Biochemist: What surface does the nanobody cover on this target, an HTH hxlR-type domain-containing protein from Rhodocyclales?

The target sequence is: MPLRPKPATQPPLPHDCPLEDVLSLLAGAWTVQILWFLRAGPRRFGDLRRDLARVSTKVLTNRLRVMQAHGLLVRQVLPSNPPQVEYSLTALSRELEPVLNSMEAVARRLKQHRPPRQEG

The starting nanobody is: QVQLVESGGRLVQTGGSLRLSCAASGDTFGLAANGWFRQAPGKEREFVAAIVFSGGKTYYADSVAGRFTISRDNAKNTVALQMNSLKPEDTAIYYCAADYDEDALDYLEYWGQGTQVTVSS

In silico complex, binder last:
Amino acid sequence: MPLRPKPATQPPLPHDCPLEDVLSLLAGAWTVQILWFLRAGPRRFGDLRRDLARVSTKVLTNRLRVMQAHGLLVRQVLPSNPPQVEYSLTALSRELEPVLNSMEAVARRLKQHRPPRQEG
Amino acid sequence: QVQLVESGGRLVQTGGSLRLSCAASGDTFGLAANGWFRQAPGKEREFVAAIVFSGGKTYYADSVAGRFTISRDNAKNTVALQMNSLKPEDTAIYYCAADYDEDALDYLEYWGQGTQVTVSS
Repeated sequence: MPLRPKPATQPPLPHDCPLEDVLSLLAGAWTVQILWFLRAGPRRFGDLRRDLARVSTKVLTNRLRVMQAHGLLVRQVLPSNPPQVEYSLTALSRELEPVLNSMEAVARRLKQHRPPRQEG
Repeated sequence: QVQLVESGGRLVQTGGSLRLSCAASGDTFGLAANGWFRQAPGKEREFVAAIVFSGGKTYYADSVAGRFTISRDNAKNTVALQMNSLKPEDTAIYYCAADYDEDALDYLEYWGQGTQVTVSS
């Protein structure tokens, strides 16, 4: 059993850490997937539910409300009968696109370095 | 999960009236919208009427506007469809649907089993 060195210092997490807040928001169920689908343009509620396999309306509704409340989404009501509601990215959330692209590129490289299954 | 049960479907004569009812049970807290849809034999399911519970806004297909009225009972788990001046083309299985998000009117998730309405000439 290898001896593990003790970390030199490990400060407590800052109380109002903006990075932690953003990571917590992005870690919410479906958040990254919703952002990815909306890169291509506005999507209706039903389109998002269909795109996100087997998400329930309660889960999707809650996630969209949280994302809208944090300024990630714009909600727009289209004139139709019955009305249709579209969601699209805000200018702020579009600034996340280069971040998500970089994360995707790194994730692909990490997947290529994934160790093979250990053989007993 | 929420369960929806339609009732009131029967045979009526052309020009007659009929009231359908939709009762919700189970996980009813937070339901936000209800719709009525219908499907005639060999045809696709079509929108009939919808109500958004907050504010009471209603929507109707052009084919039923002025003849049908959707309403919510004071017992917040029940929605009705009053159908007047019925025509043979109104013959269909009528389905109640509901959702927890008023944004889902074009794609309601929860559905009842349907009730048959037949309008004889």

Structural biologist: It covers a patch of helices, strands and loops. The target's helices contribute Phe45, Gly46, Arg49, Lys58 and Thr61, its strands Arg75, Gln84, Val85 and Tyr87, and a loop Asn81 to Pro83. The nanobody meets them mostly through CDR3. Numbering runs sequentially along each chain, without an antibody scheme. All structures and binding outcomes here are computational estimates, and none has been measured.

Biochemist: Taking the nanobody's mutations in turn, what does tyrosine 59 to leucine do?

Structural biologist: It is predicted to diminish binding. Tyr59, in CDR2, rests against the target's Pro83, while the leucine variant cannot be placed reliably on the target. Aromatic rings stack well against proline, which leucine may be unable to imitate. The starting sequence remains the best design so far.

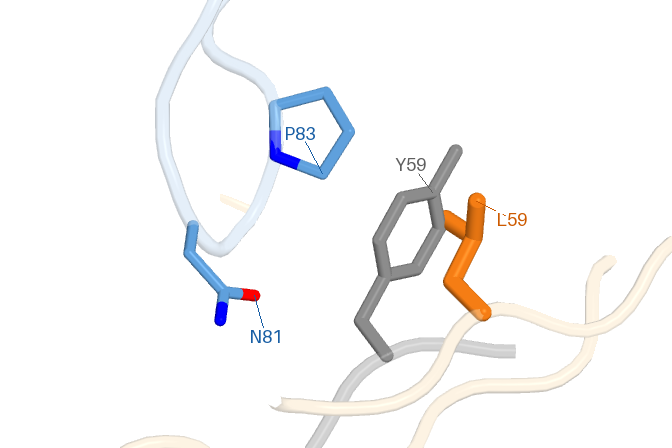
Tyrosine 59 to leucine near the target's Asn81 and Pro83, with the old side chain gray, the new one orange and target residues blue. These views use one predicted model apiece and draw its polar contacts as dashes; the text counts only contacts that most of the models share.

Biochemist: And alanine 32 to glutamate, in CDR1?

Structural biologist: Computed binding goes up sharply, and this becomes the best design so far. Neither side chain makes a lasting contact with the target, so contacts do not explain the gain. Glutamate might influence the loop's shape or suit the positively charged surface from a distance, but that is conjecture.

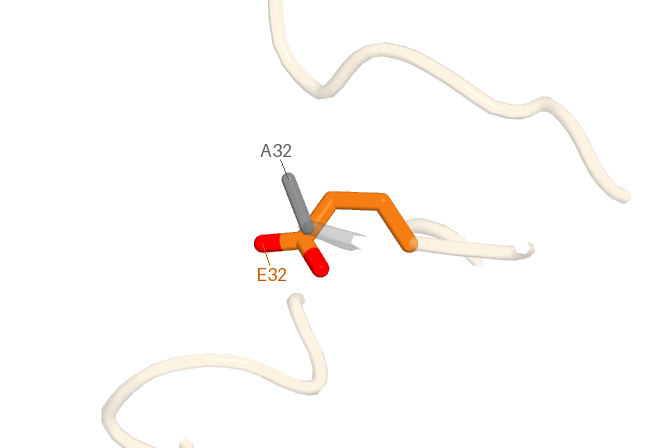
Alanine 32 to glutamate, with no target residue close enough to be drawn.

Biochemist: With Glu32 carried forward, what about tyrosine 100 to aspartate?

Structural biologist: That variant is predicted to bind worse. Tyr100, in CDR3, lies against the target's Thr57. Aspartate touches both Thr57 and Lys58 but forms no salt bridge, and the nanobody's Glu109 stops resting against the target's Arg49. The broad ring probably covers this spot better than a small charged group, so tyrosine stays.

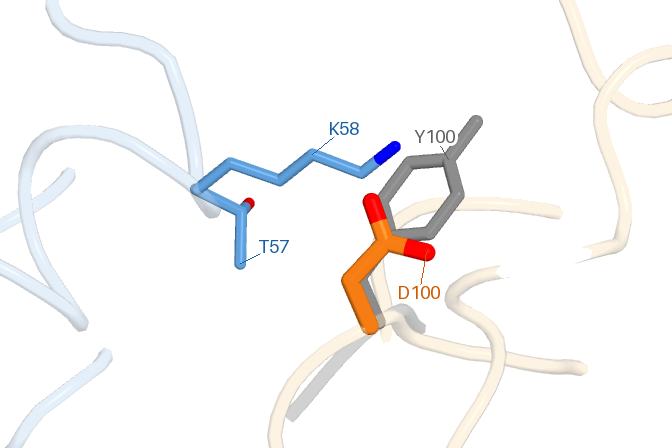
Tyrosine 100 to aspartate, with the target's Thr57 and Lys58.

Biochemist: How does tyrosine 107 to aspartate fare?

Structural biologist: The modelled interface improves. Like tyrosine, aspartate at this CDR3 position sits against the target's Gly46 and makes a backbone hydrogen bond to Arg49. It also adds a salt bridge to the target's Arg50, the likely source of the gain. The best design so far now carries Glu32 and Asp107.

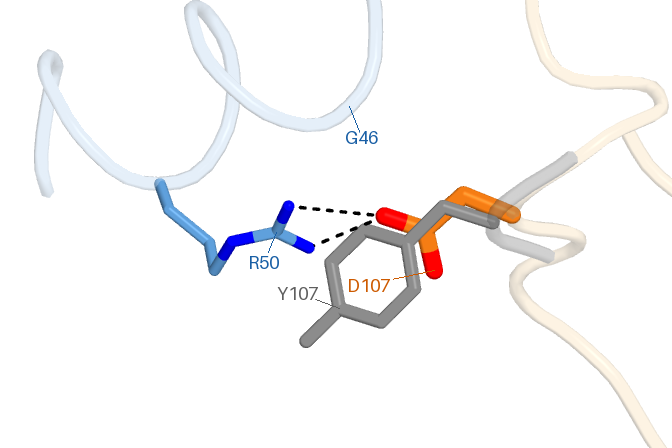
Tyrosine 107 to aspartate, with the target's Gly46 and Arg50.

Biochemist: What happens with aspartate 103 to valine, also in CDR3?

Structural biologist: Computed binding drops steeply, so the mutation is not kept. Asp103 nestles against the target's Phe45 and Val85, forms a salt bridge with Arg75 and hydrogen bonds to Tyr87. Valine retains only the nonpolar contacts. Elsewhere, the nanobody's Asp106 gains a hydrogen bond to Gln84, but its Phe29 and Asp101 lose theirs to Lys58 and Thr61. The carboxylate appears to anchor the loop.

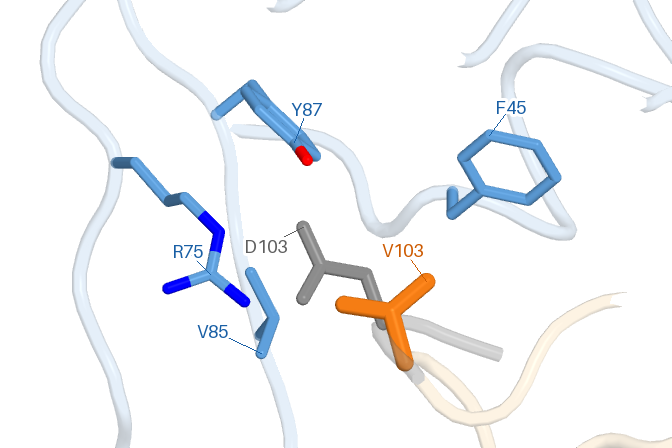
Aspartate 103 to valine, with the target's Phe45, Arg75, Val85 and Tyr87.

Biochemist: And aspartate 106 to glutamine?

Structural biologist: It is expected to reduce affinity. Asp106, in CDR3, pairs with the target's Arg44 and leans on Gln84. Glutamine still touches Gln84 and finds hydrogen bonds to the target's Ser80 and the backbone of Pro82, but the salt bridge is gone. Those neutral bonds apparently do not compensate, and aspartate stays.

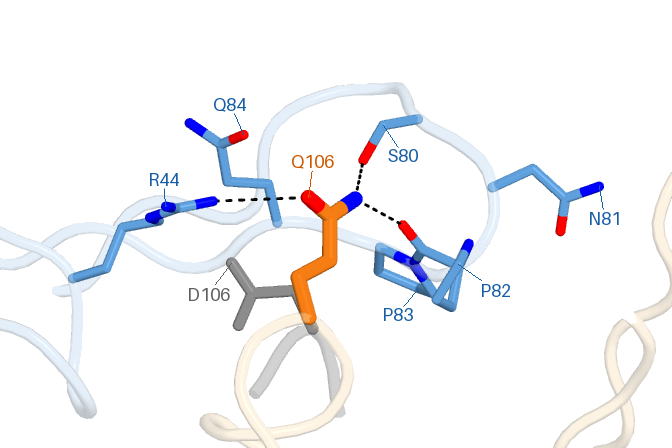
Aspartate 106 to glutamine, with the target's Arg44, Gln84 and the loop from Ser80 to Pro83.

Biochemist: What does alanine 104 to tyrosine give?

Structural biologist: A large predicted loss of binding. The methyl group of Ala104, in CDR3, sits against the target's Phe45. With tyrosine, no dependable bound arrangement emerges, so there are no new contacts to interpret. The ring may simply be too big for the space, and alanine is retained.

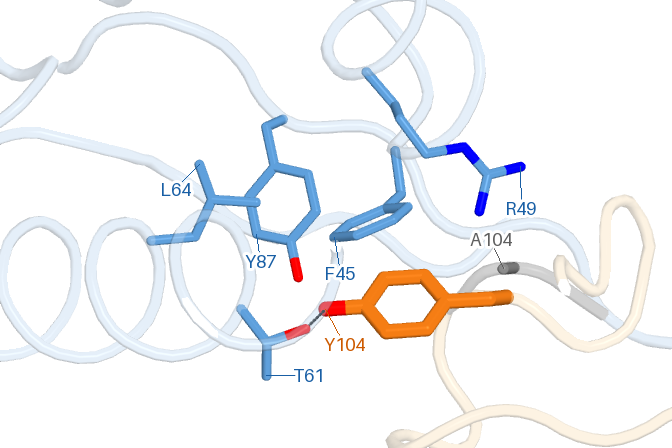
Alanine 104 to tyrosine, with the target's Phe45, Arg49, Thr61, Leu64 and Tyr87.

Biochemist: What about glutamate 102 to tyrosine?

Structural biologist: The modelled interface deteriorates badly. In the best design so far, this CDR3 glutamate only grazes the target's Arg75. Tyrosine settles against that arginine, but the nanobody loses Phe29's backbone bond to Lys58, Tyr100's contact with Thr57 and Glu109's salt bridge to Arg49. Accommodating the ring may shift the binder at a cost elsewhere. Glu102 stays.

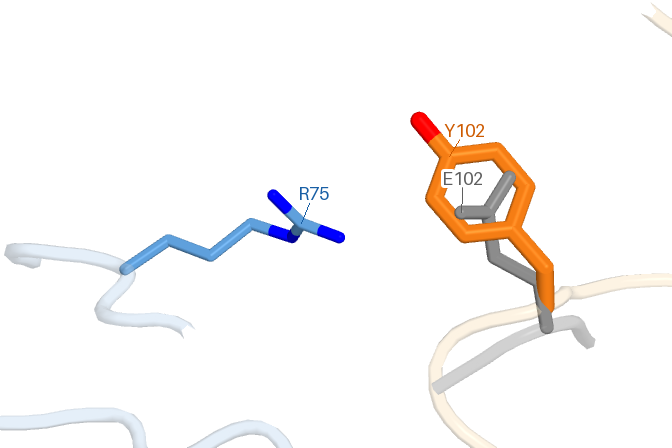
Glutamate 102 to tyrosine, with the target's Arg75.

Biochemist: How about aspartate 107 to phenylalanine?

Structural biologist: This variant is predicted to bind much worse and is set aside. Phenylalanine preserves the contact with the target's Gly46 and the backbone bond to Arg49, but cannot form the salt bridge with Arg50. Together with the earlier tyrosine, that suggests negative charge serves this position better than an aromatic ring.

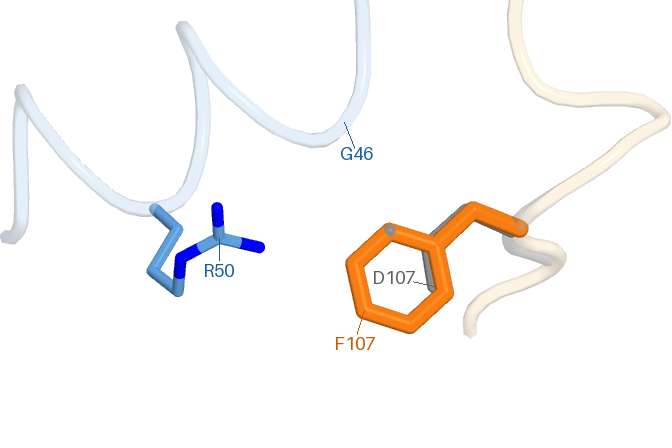
Aspartate 107 to phenylalanine, with the target's Gly46 and Arg50.

Biochemist: And aspartate 103 to leucine?

Structural biologist: It is predicted to diminish binding greatly, and the complex can no longer be modelled with confidence. Leucine resembles aspartate in its branching, yet can neither pair with the target's Arg75 nor hydrogen bond to Tyr87. As with valine, a hydrophobic side chain seems a poor substitute, despite the target's Phe45 and Val85 nearby. Asp103 remains.

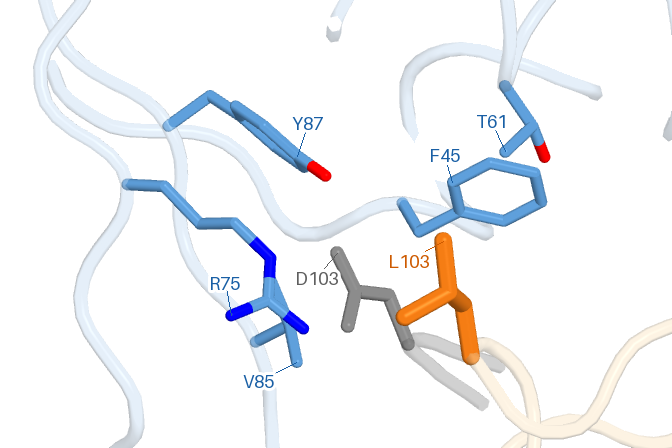
Aspartate 103 to leucine, with the target's Phe45, Thr61, Arg75, Val85 and Tyr87.

Biochemist: What comes of aspartate 107 to proline?

Structural biologist: Computed binding goes down a long way, so Asp107 stays. Proline still touches the target's Gly46 but loses both the Arg50 salt bridge and the backbone bond to Arg49. It has no charge and no amide hydrogen, and its ring constrains the backbone, any of which could matter. The nanobody's Phe29 and Tyr100 also lose contacts with Lys58, and Glu109 its bond to Thr57.

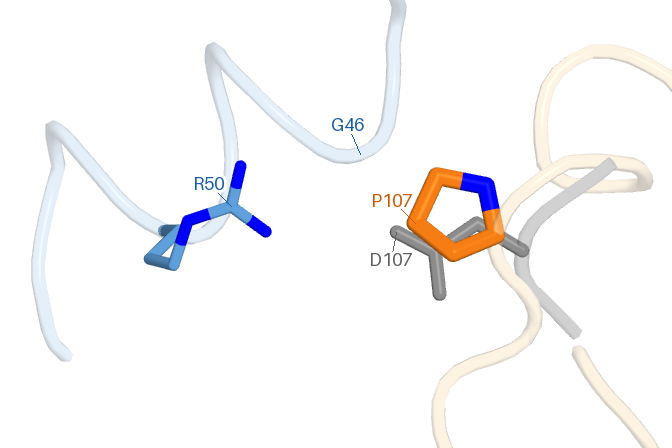
Aspartate 107 to proline, with the target's Gly46 and Arg50.

Biochemist: How does aspartate 106 to threonine compare?

Structural biologist: It is expected to reduce affinity substantially and is not carried forward. Threonine stays against the target's Gln84 but, like glutamine, gives up the salt bridge with Arg44. The nanobody's Tyr59 picks up a contact with Pro82, which seems little compensation. A small polar side chain is apparently not enough here.

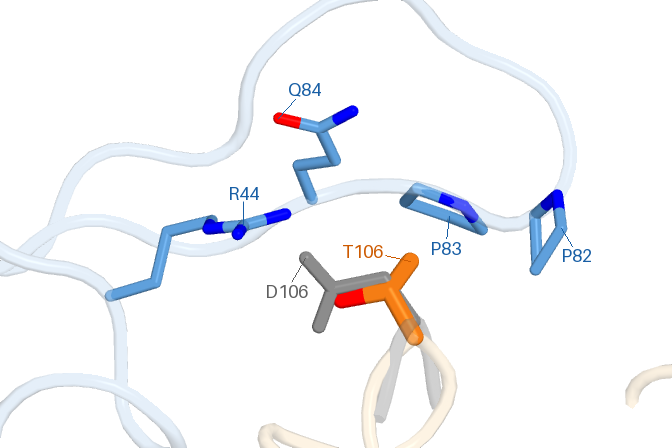
Aspartate 106 to threonine, with the target's Arg44, Pro82, Pro83 and Gln84.

Biochemist: And alanine 104 to isoleucine?

Structural biologist: The modelled interface deteriorates markedly. Isoleucine reaches beyond the target's Phe45 to Gly46 and Arg49, but the nanobody's Asp107 comes away from Gly46 and Glu109 loses its hydrogen bond to Thr57. Considering the tyrosine result too, extra bulk here probably crowds the rest of the loop. Alanine is kept.

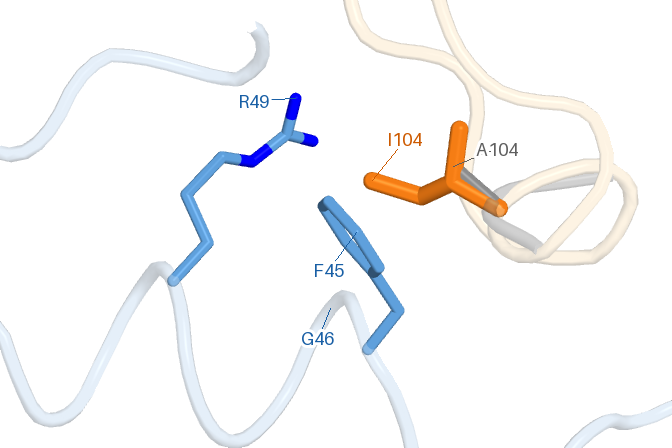
Alanine 104 to isoleucine, with the target's Phe45, Gly46 and Arg49.

Biochemist: What does leucine 108 to glutamine do?

Structural biologist: Predicted binding falls sharply, so leucine stays. Either side chain only brushes the target's Arg49, although with glutamine the neighboring Asp107 loses its contact with Gly46. Those contacts hardly account for so large an effect. Leucine may help hold CDR3 in shape.

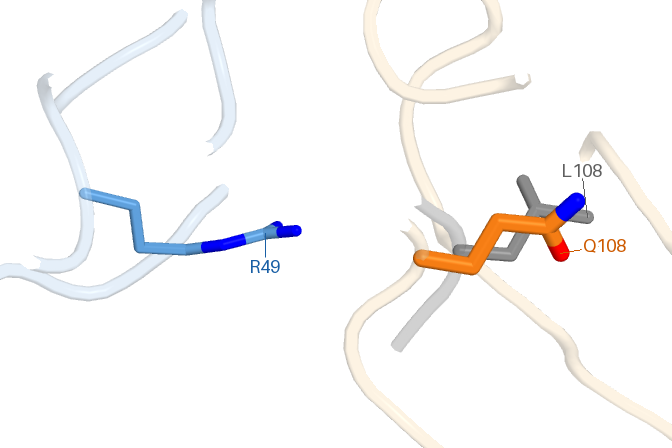
Leucine 108 to glutamine, with the target's Arg49.

Biochemist: What about aspartate 106 to glutamate?

Structural biologist: It is predicted to bind far worse, and aspartate remains. Glutamate keeps the salt bridge with the target's Arg44 and adds a hydrogen bond to Gln84. The nanobody's Asp99 also gains one to Thr57, but its Asp101 and Asp107 pull away from Phe45 and Gly46. Taken with glutamine and threonine, this suggests the position needs both aspartate's charge and its short reach.

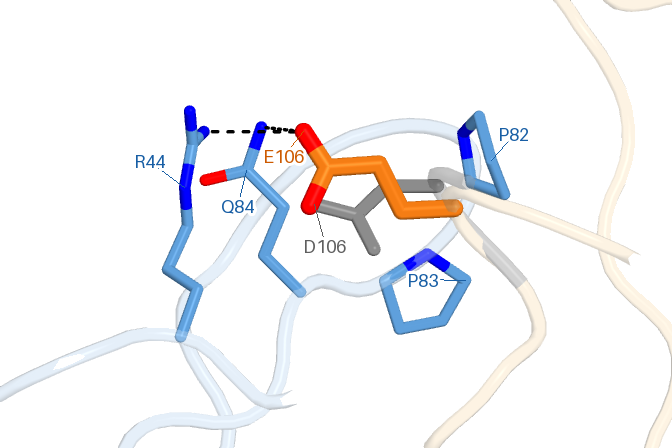
Aspartate 106 to glutamate, with the target's Arg44, Pro82, Pro83 and Gln84.

Biochemist: And aspartate 99 to methionine, in CDR3?

Structural biologist: Computed binding goes down considerably. Asp99 forms a salt bridge with the target's Arg49, whereas methionine finds no stable partner on the target. The nanobody's Asp107 now pairs with Arg49, but that apparently cannot replace the original interaction. The mutation is dropped.

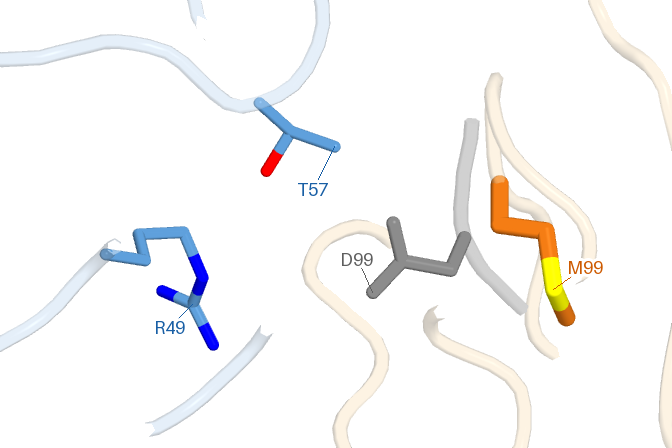
Aspartate 99 to methionine, with the target's Arg49 and Thr57.

Biochemist: How does aspartate 99 to glutamate turn out?

Structural biologist: It is predicted to diminish binding, so Asp99 stays. Glutamate maintains the salt bridge with the target's Arg49 and also touches and hydrogen bonds to Thr57, so the contacts do not explain the decline. The loss is smaller than with methionine, suggesting that charge helps, while the shorter side chain may hold it in a better position.

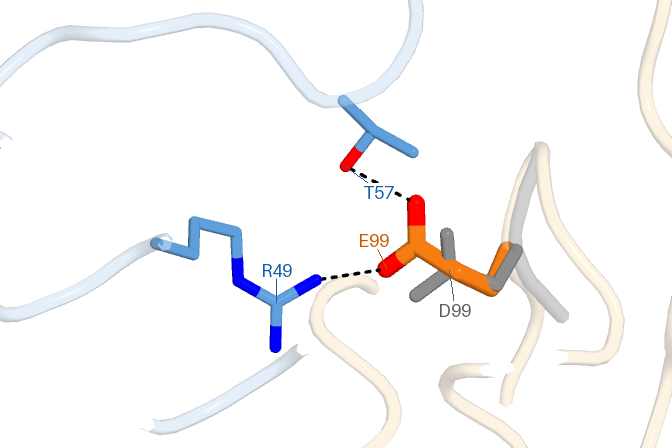
Aspartate 99 to glutamate, with the target's Arg49 and Thr57.

Biochemist: And aspartate 103 to glutamate?

Structural biologist: That is expected to reduce affinity severely and is not kept. Glutamate retains the contacts with the target's Phe45, Val85, Arg75 and Tyr87, and both it and the nanobody's Asp101 gain salt bridges to Arg65. However, Asp101 leaves Phe45, and the nanobody's Phe29 loses its backbone bond to Lys58. Alongside valine and leucine, this points to a site that needs a carboxylate at just the right distance from the backbone.

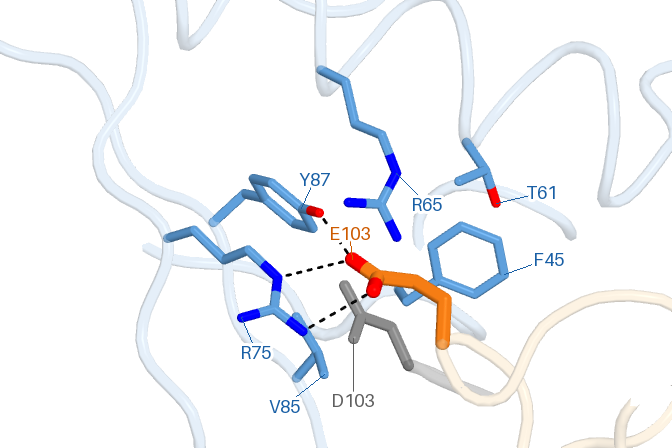
Aspartate 103 to glutamate, with the target's Phe45, Thr61, Arg65, Arg75, Val85 and Tyr87.

Biochemist: Which design comes out best overall?

Structural biologist: The one combining alanine 32 to glutamate with tyrosine 107 to aspartate. It is predicted to bind far better than the starting nanobody, though confidence in its modelled interface is only moderate.

Its sequence is: QVQLVESGGRLVQTGGSLRLSCAASGDTFGLEANGWFRQAPGKEREFVAAIVFSGGKTYYADSVAGRFTISRDNAKNTVALQMNSLKPEDTAIYYCAADYDEDALDDLEYWGQGTQVTVSS

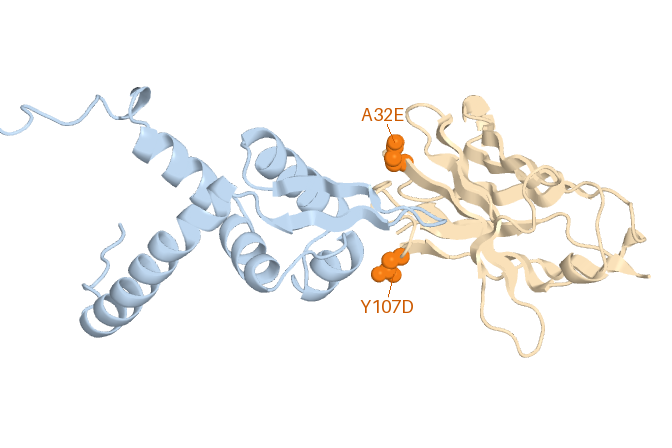
The final complex, with the target pale blue, the nanobody pale orange and the side chains that differ from the start as orange spheres.

Biochemist: So what does this target want from a binder?

Structural biologist: The predictions favor short acidic side chains in CDR3 facing the target's arginines: Asp99 with Arg49, Asp103 with Arg75 and nearby Tyr87, Asp106 with Arg44, and Asp107 with Arg50. The nanobody's Asp101 and Glu109 add polar contacts, and its Phe47 and Tyr60 meet the loop around Asn81, though none of these is varied here.

On the nanobody, they also favor a small residue at 104 against the target's Phe45, and tyrosine at 59 and 100, against the target's Pro83 and its Thr57 and Lys58, respectively. Glu32, Glu102 and Leu108 are preferred despite little or no direct contact.

They argue against neutralizing the paired aspartates, lengthening those at 99, 103 or 106 to glutamate, adding bulk at 104 or placing proline at 107. On this surface, an added contact often comes with worse predicted binding, so each needs weighing against what the rest of the binder gives up.